# Point mutations in a nanobody against an ArsR-type helix-turn-helix domain

The target was an HTH arsR-type domain-containing protein from Actinomycetes. Domains of this family are best known from bacterial transcription regulators that bind DNA.

Target sequence: MLRTPTDETRLRILAWLKEPPAAADGVTADAVAERFSLPRPVAVTHLRLLEATGMLRTSRSAGRVRYHRDDVRIAEVARMFEKGW

The binder was a nanobody, a single antibody domain whose three CDR loops usually make most of the contacts.

Starting nanobody sequence: QVQLQESGGGLVQAGSSLRLACAATGSDIFILQIGWYRQAPGKQRGMVAIIGFLGGTKYADSVKGRFTISRDNAKNTVYLQMNSLKPEDTATYYCHALVVELSGDSYRYSDYWGQGTQVTVSS

Residues are numbered sequentially along each chain as shown, not by an antibody scheme. All structures and outcomes here were computed by a structure prediction model, not measured, and real binding may differ.

In the starting design, CDR1 residue Phe30 lay against target residues Arg10, Leu49, Leu50, Thr53 and Met55. In CDR2, Phe53 covered Asp7, Arg10, Leu11 and Met55, while Leu54 sat against Ile74, Val77 and Ala78. CDR3 placed Leu102 on Thr45, Arg48 and Leu49, and Tyr107 on Ala52. Framework residue Arg71 formed a salt bridge with Asp7 of the target. This design was the first baseline; each later design was compared with the best one so far.

## 1. Gln33 to Gly

This mutation replaced a CDR1 residue facing the target's C-terminal end, and the design ranked better than the baseline in the prediction. Gln33 had rested on Phe81 of the target. Gly33, with no side chain beyond a hydrogen, made only slight contact with Phe81 and Trp85. A likely reason is that a polar side chain gained little against an aromatic ring, so removing it cost little. Gly33 was carried forward.

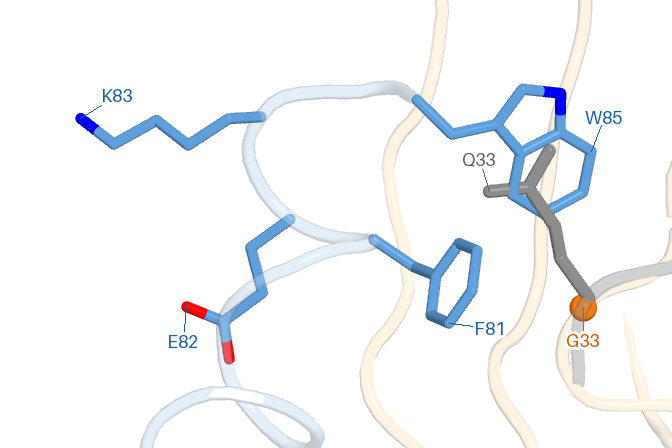
Close-up of Gln33 to Gly in the nanobody, with the old side chain in gray, the new one in orange, and target residues Phe81, Glu82, Lys83 and Trp85 in blue. Each close-up shows one of several predicted models, with close polar atoms joined by dashes; the text counts only contacts that most of the models share.

## 2. Ile34 to Val

The next mutation trimmed a neighboring CDR1 side chain by one carbon, and the modelled interface deteriorated. Ile34 had only grazed Trp85 of the target, and Val34 did the same. The visible loss was elsewhere: Ile50 of the nanobody no longer rested on Phe81. The smaller side chain may have supported its surroundings less well, though the direct contacts do not show this. The baseline kept Ile34.

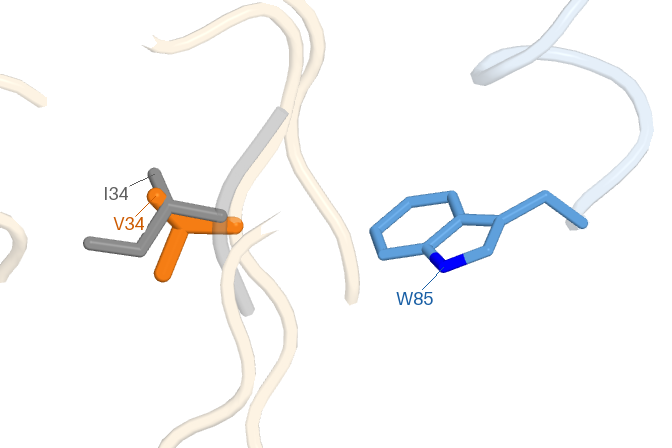
Close-up of Ile34 to Val, with target residue Trp85 drawn.

## 3. Gly52 to Asn

Here a CDR2 glycine gained a polar side chain, and the design was predicted less likely to bind than the baseline. Gly52 had made only light contact with Phe81. Asn52 reached much further, with side-chain hydrogen bonds to Glu82 and to the backbone of Ala78. Meanwhile the adjacent Phe53 left Asp7 and Arg10 for Val77 and Ala78, and Phe30 lost Thr53. The added bulk probably shifted the loop, so that new hydrogen bonds came at the expense of established contacts. Gly52 stayed.

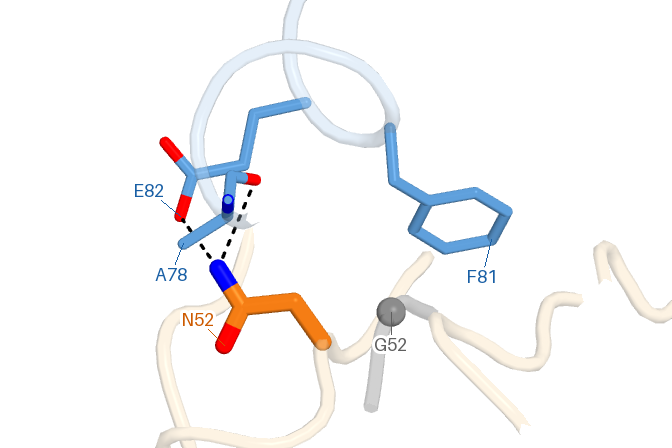
Close-up of Gly52 to Asn, with target residues Ala78, Phe81 and Glu82 drawn.

## 4. Ile51 to Val and Tyr107 to Leu

Two mutations were made together, one in CDR2 and one in CDR3, and the pair was predicted to destabilize the complex strongly. Residue 51 touched Phe81 only lightly before and after. Tyr107 had covered Ala52 and hydrogen-bonded to its backbone; Leu107 covered Ala52 and Thr53 but, lacking a hydroxyl, could not replace that bond. Phe53 also moved off Asp7 and Arg10. The lost hydrogen bond is a plausible contributor, but the pair does not separate the two changes. Neither was kept.

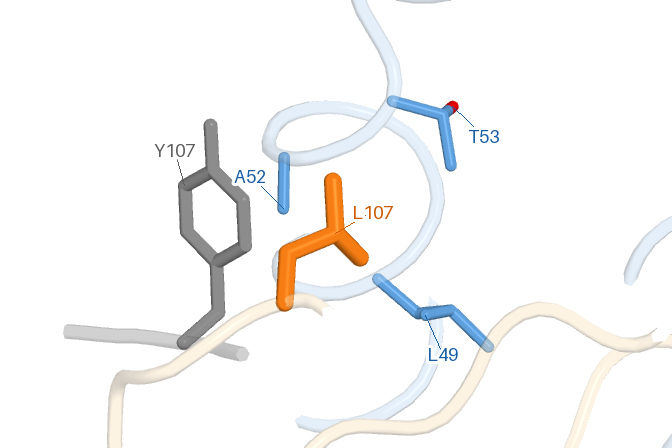
Close-up of Tyr107 to Leu, with target residues Leu49, Ala52 and Thr53 drawn.

## 5. Ile29 to Phe

An aromatic ring replaced an aliphatic side chain in CDR1, and the design came out behind the baseline in the prediction. The contact made by residue 29 itself, a hydrogen bond from its backbone to Arg10 of the target, survived. Its neighbors rearranged instead: Phe30 gained Asp7 but lost Thr53, and Phe53 gave up Asp7 and Arg10 for Val77 and Ala78. The larger ring may have crowded the loop. Ile29 remained in the baseline.

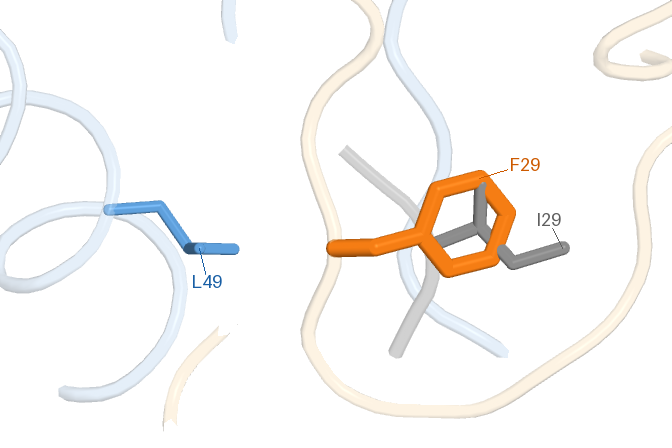
Close-up of Ile29 to Phe, with target residue Leu49 drawn.

## 6. Gly33 to Tyr and Thr57 to Ile

This design put a large aromatic residue at the CDR1 position now held by glycine and a greasier one in CDR2. It ranked worse than the baseline in the prediction. Tyr33 lay against Met80, Phe81 and Trp85 and hydrogen-bonded to the backbone of Val77 and Met80, far more contact than Gly33 had made. Ile57 kept a light touch on Phe81 but lost the one on Glu82. The contacts do not explain the result, and the two changes cannot be told apart. Gly33 and Thr57 stayed.

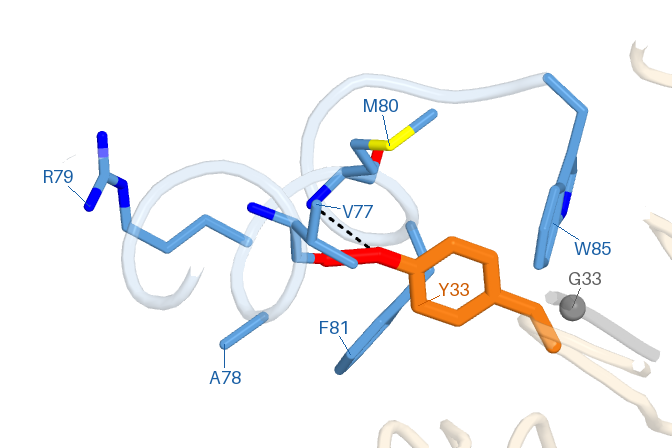
Close-up of Gly33 to Tyr, with target residues Val77, Ala78, Arg79, Met80, Phe81 and Trp85 drawn.

## 7. Phe53 to Leu and Tyr107 to Leu

Both mutations exchanged an aromatic side chain for leucine, one in CDR2 and one in CDR3, and by the model the design was far less likely to bind. In the baseline, Phe53 filled a site formed by Asp7, Arg10, Leu11, Leu14 and Met55, while Tyr107 covered Ala52 and hydrogen-bonded to its backbone. The variant could not be placed reliably, so its new contacts cannot be read. Losing two aromatic surfaces at once may have left too little to hold the complex, but neither mutation can be blamed alone. The baseline kept both aromatics.

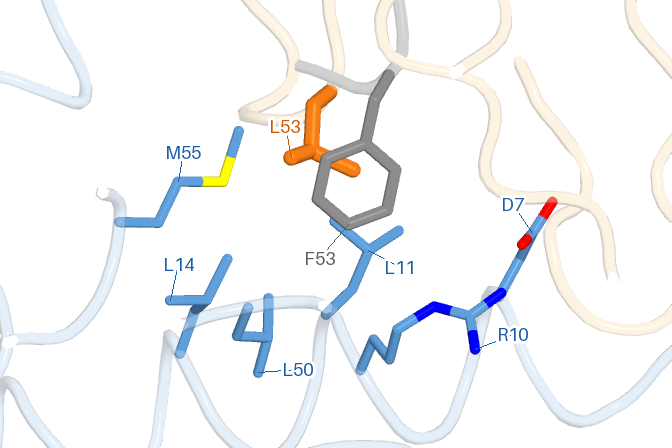
Close-up of Phe53 to Leu, with target residues Asp7, Arg10, Leu11, Leu14, Leu50 and Met55 drawn.

## 8. Gly26 to Glu

A glycine at the start of CDR1 became a charged, much larger residue, and the modelled interface deteriorated severely. Gly26 had only brushed Thr4 of the target, so little direct contact was at stake. With Glu26 the model no longer settled on a dependable arrangement. The added size and negative charge may have disturbed the loop, but no contacts are available to test that idea. Gly26 was retained.

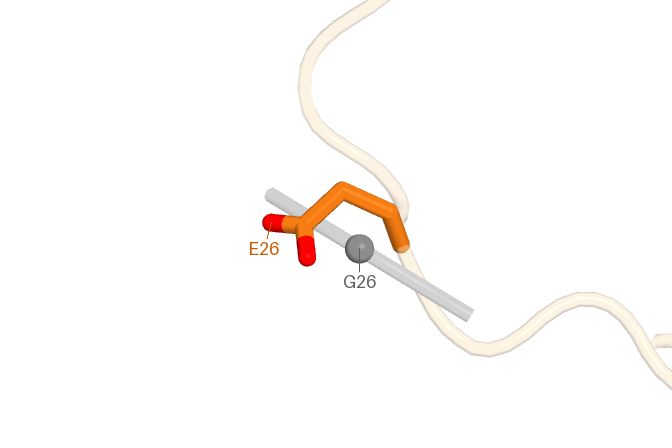
Close-up of Gly26 to Glu, with the variant laid onto the earlier design's pose and no target residue close enough to be drawn.

## 9. Phe30 to Met

At the center of CDR1, a flexible thioether side chain replaced an aromatic ring, and the design came out ahead of the baseline in the prediction. Met30 still covered Arg10, Leu49, Leu50 and Thr53, giving up only Met55. In CDR3, the backbone of Ser106 gained a hydrogen bond to Arg48. Methionine is greasy and flexible, which may have let it fit this mixed surface with less strain than a rigid ring. Met30 joined Gly33 in the new baseline.

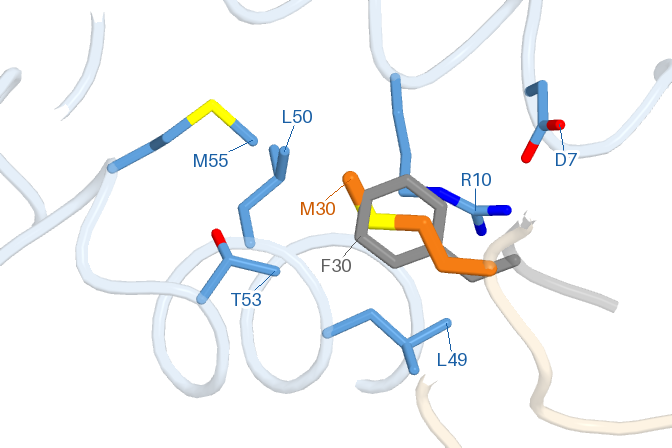
Close-up of Phe30 to Met, with target residues Asp7, Arg10, Leu49, Leu50, Thr53 and Met55 drawn.

## 10. Gly52 to Gln and Leu98 to Arg

One mutation lengthened a CDR2 position and the other put a positive charge at the start of CDR3; together they ranked worse than the baseline in the prediction. Gln52 rested on Phe81, which Gly52 had only grazed, and Arg98 stayed against Trp85, as Leu98 had been. Contacts were lost further away: Lys58 with Lys83, Asn73 with Asp7, and the Ser106 backbone hydrogen bond to Arg48. Extra bulk in CDR2 may again have shifted the binder, but the pair leaves each mutation's share unknown. Both were dropped.

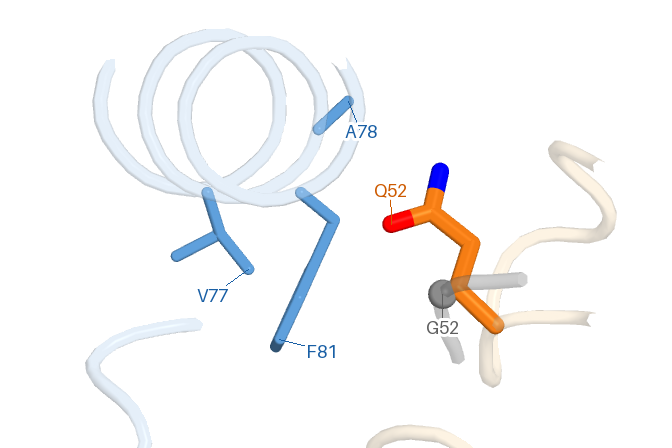
Close-up of Gly52 to Gln, with target residues Val77, Ala78 and Phe81 drawn.

## 11. Leu98 to Pro

Proline was tried alone at the same CDR3 position, and the mutation was predicted to destabilize the complex. Like Leu98, Pro98 sat against Trp85. What disappeared lay in CDR1, where Asp28 left Thr45 and the backbone of Ile29 lost its hydrogen bond to Arg10. Proline's rigidity may have altered the path of CDR3, with effects reaching the neighboring loop. Leu98 stayed for the time being.

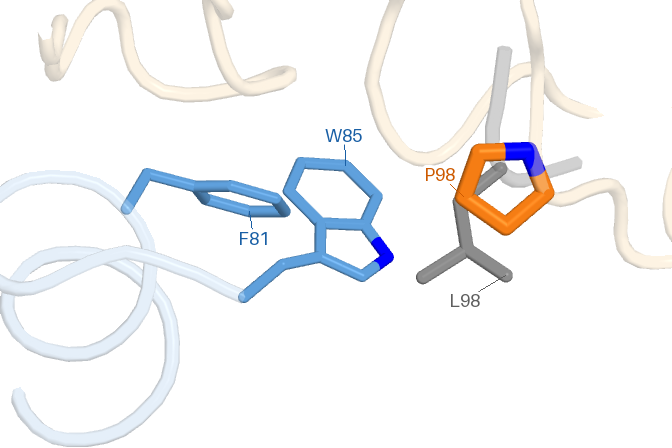
Close-up of Leu98 to Pro, with target residues Phe81 and Trp85 drawn.

## 12. Met30 to Ile and Leu102 to Gly

This pair changed a central CDR1 residue and removed a CDR3 side chain, and the design ranked far worse in the prediction. Met30 had covered Arg10, Leu49, Leu50 and Thr53; Leu102 had covered Thr45, Arg48 and Leu49. The variant's placement was too uncertain to show what replaced them. Deleting the whole greasy side chain at 102 seems the more drastic change, but the design does not isolate it. Met30 and Leu102 were kept.

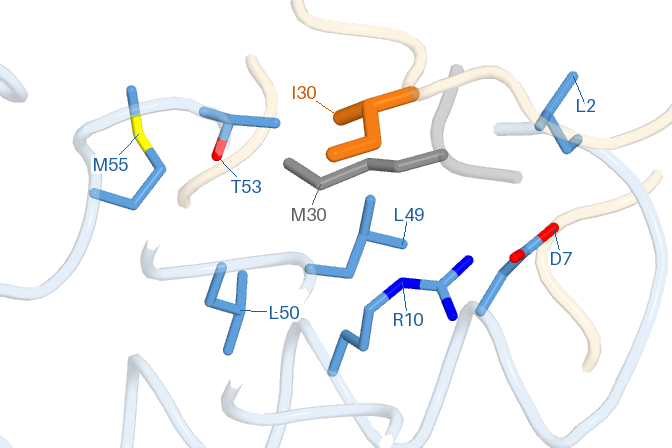
Close-up of Met30 to Ile, with target residues Leu2, Asp7, Arg10, Leu49, Leu50, Thr53 and Met55 drawn.

## 13. Thr57 to Val

A hydroxyl was exchanged for a methyl group in CDR2, and the prediction was essentially unchanged. Thr57 had made only faint contact with Phe81 and Glu82, and Val57 had no lasting contact with the target. Phe53 gained Leu14. The two side chains are similar in size and the position lies at the edge of the interface, which probably explains the small effect. With no gain, Thr57 stayed in the baseline.

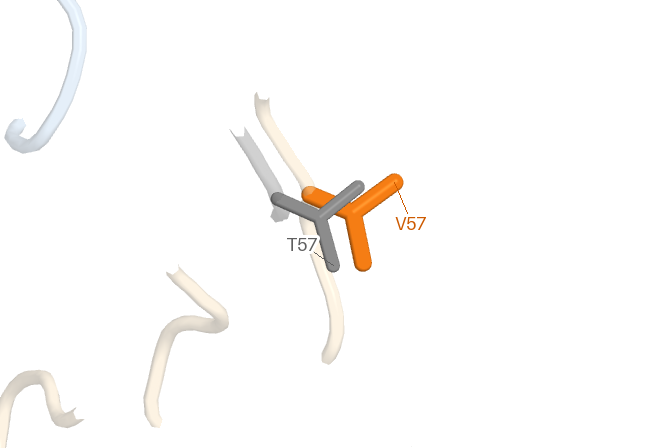
Close-up of Thr57 to Val, with no target residue close enough to be drawn.

## 14. Ser27 to Thr

This mutation added one methyl group near the start of CDR1, and the design was predicted to bind about as well as the baseline. Neither Ser27 nor Thr27 held a lasting contact with the target. Both are small and carry a hydroxyl, so a neutral result is what chemistry would suggest. Ser27 was retained.

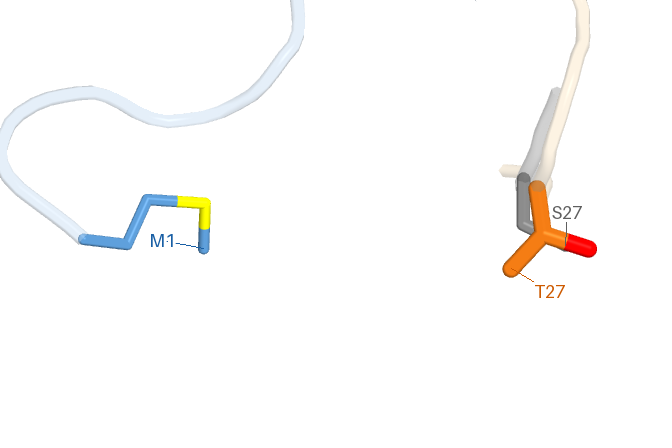
Close-up of Ser27 to Thr, with target residue Met1 drawn.

## 15. Ile31 to Gly

Removing the side chain of Ile31, in the middle of CDR1, was predicted to destabilize the complex strongly. Ile31 had only skimmed Asp7. Gly31 gained a backbone-to-backbone hydrogen bond with Pro5, yet the salt bridge between Arg71 and Asp7 was lost, along with the contacts of Asp28 with Thr45 and Lys58 with Lys83. Glycine is the most flexible residue, so the loop may have lost its shape. Ile31 stayed.

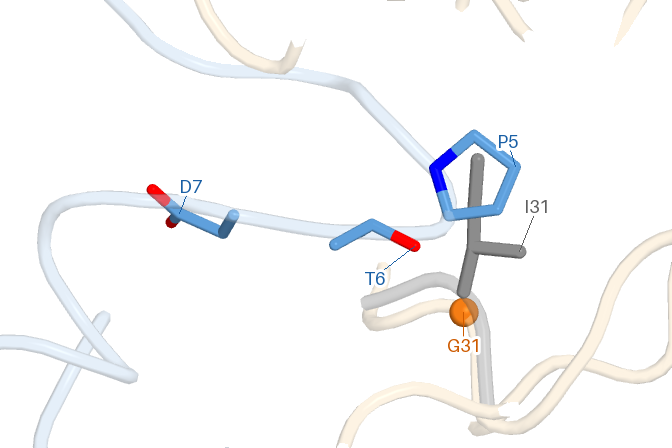
Close-up of Ile31 to Gly, with target residues Pro5, Thr6 and Asp7 drawn.

## 16. Leu98 to Tyr and Tyr109 to Pro

Two CDR3 positions changed together, and the modelled interface deteriorated. Leu98 had lain against Trp85, whereas Tyr98 only skimmed Met80. Tyr109 had lightly touched Ala52, Thr53 and Arg73; Pro109 made no lasting contact. The Ser106 backbone hydrogen bond to Arg48 was also lost, while Leu32 gained Thr53. Replacing an aromatic residue with a rigid proline could have displaced the loop, but this design alone cannot assign the loss. The baseline was unchanged.

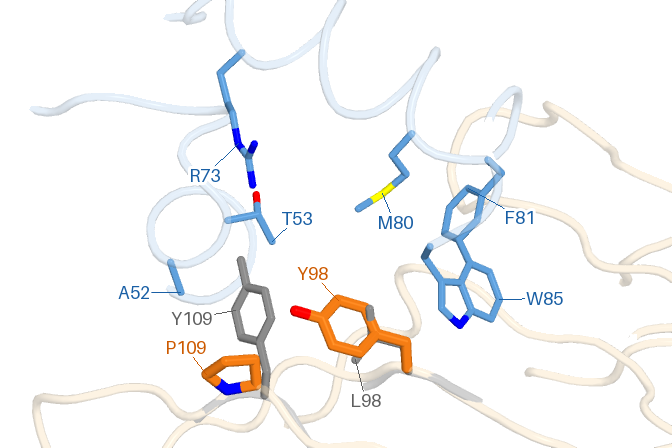
Close-up of Leu98 to Tyr and Tyr109 to Pro, with target residues Ala52, Thr53, Arg73, Met80, Phe81 and Trp85 drawn.

## 17. Leu98 to Tyr and Tyr109 to Phe

Tyr98 was paired this time with phenylalanine at 109, and the design was more likely to bind than the baseline, by the model. Tyr98 now lay against Trp85, and Phe109 kept light contact with Ala52 and Thr53. As in the previous design, Leu32 gained Thr53 and the Ser106 hydrogen bond was absent, so that bond does not decide the outcome. With Tyr98 common to both designs, the comparison favors Phe over Pro at 109, perhaps because the aromatic ring was preserved. The separate effects of Tyr98 and Phe109 remain unknown. Both entered the baseline.

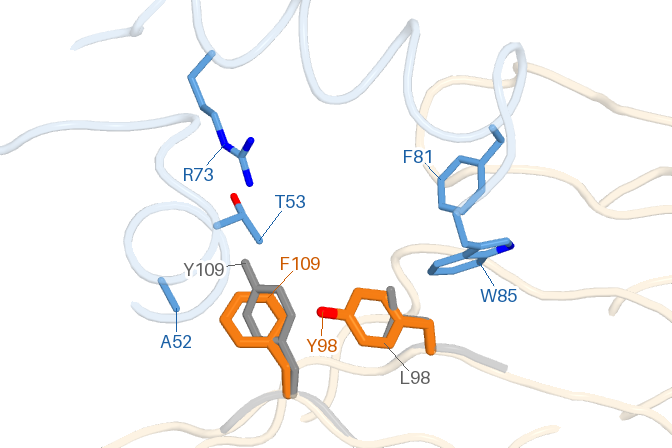
Close-up of Leu98 to Tyr and Tyr109 to Phe, with target residues Ala52, Thr53, Arg73, Phe81 and Trp85 drawn.

## 18. Met30 to Phe

This mutation restored the original aromatic residue in CDR1 of the updated baseline, and the design ranked worse in the prediction. Phe30 gained Asp7 and Met55 but lost Thr53. Nearby, Phe53 left Asp7 and Arg10 for Val77, and Leu54 lost Ile74. The bulkier, more rigid ring may have pushed CDR2 aside. Met30 was therefore favored over Phe in both backgrounds where the two were compared.

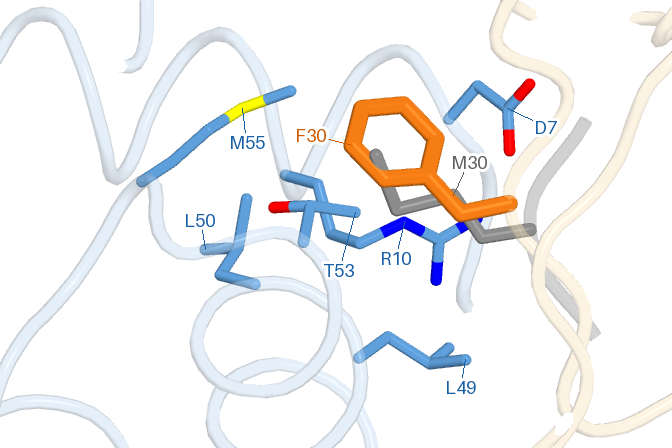
Close-up of Met30 to Phe, with target residues Asp7, Arg10, Leu49, Leu50, Thr53 and Met55 drawn.

## Final design

The best design was the one carrying Gly33, Met30, Tyr98 and Phe109. It ranked far better than the starting design in the prediction, although its modelled interface is only moderately confident.

Final nanobody sequence: QVQLQESGGGLVQAGSSLRLACAATGSDIMILGIGWYRQAPGKQRGMVAIIGFLGGTKYADSVKGRFTISRDNAKNTVYLQMNSLKPEDTATYYCHAYVVELSGDSYRFSDYWGQGTQVTVSS

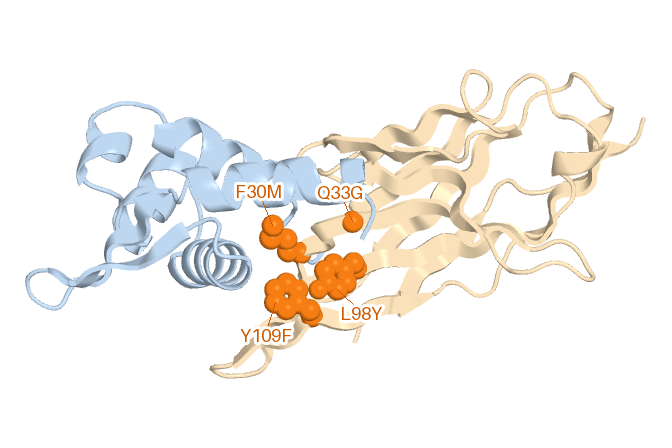
The whole final complex, with the target in pale blue, the nanobody in pale orange, and the side chains that differ from the start as orange spheres.

## What this target wants from a binder

The predictions favor a greasy central surface framed by a few polar contacts. Residue 30 should be greasy and flexible: Met outranked Phe twice against the patch formed by Arg10, Leu49, Leu50 and Thr53, while Ile was tried only alongside the loss of Leu102. At 53, an aromatic ring over Asp7, Arg10, Leu11 and Met55 appears valuable. Several lower-ranked designs moved Phe53 off Asp7 and Arg10, and Leu53 failed in the prediction, though only together with Leu107.

In CDR3, the predictions favor keeping Tyr107 on Ala52 and Leu102 on Thr45, Arg48 and Leu49, with the caution that both were changed only in pairs. Tyr98 suits Trp85 when residue 109 is Phe; Pro was unfavorable at 98, and at 109 it fared worse than Phe. The salt bridge from Arg71 to Asp7 is worth preserving, although Arg71 itself was never mutated.

Small residues matter where the loops run close to the target. Gly33 outranked Gln, and also Tyr in a paired design. Gly52 was favored over Asn, and over Gln in another pair. Glu at 26 was strongly unfavorable. Glycine is no universal answer, however: Ile31 was needed in the prediction, and Ile29 and Ile34 outranked Phe and Val. Positions 27 and 57 tolerated small changes. The broader lesson is to avoid buying a new contact with bulk that displaces Phe53 or its neighbors, because added contacts alone did not predict a better design.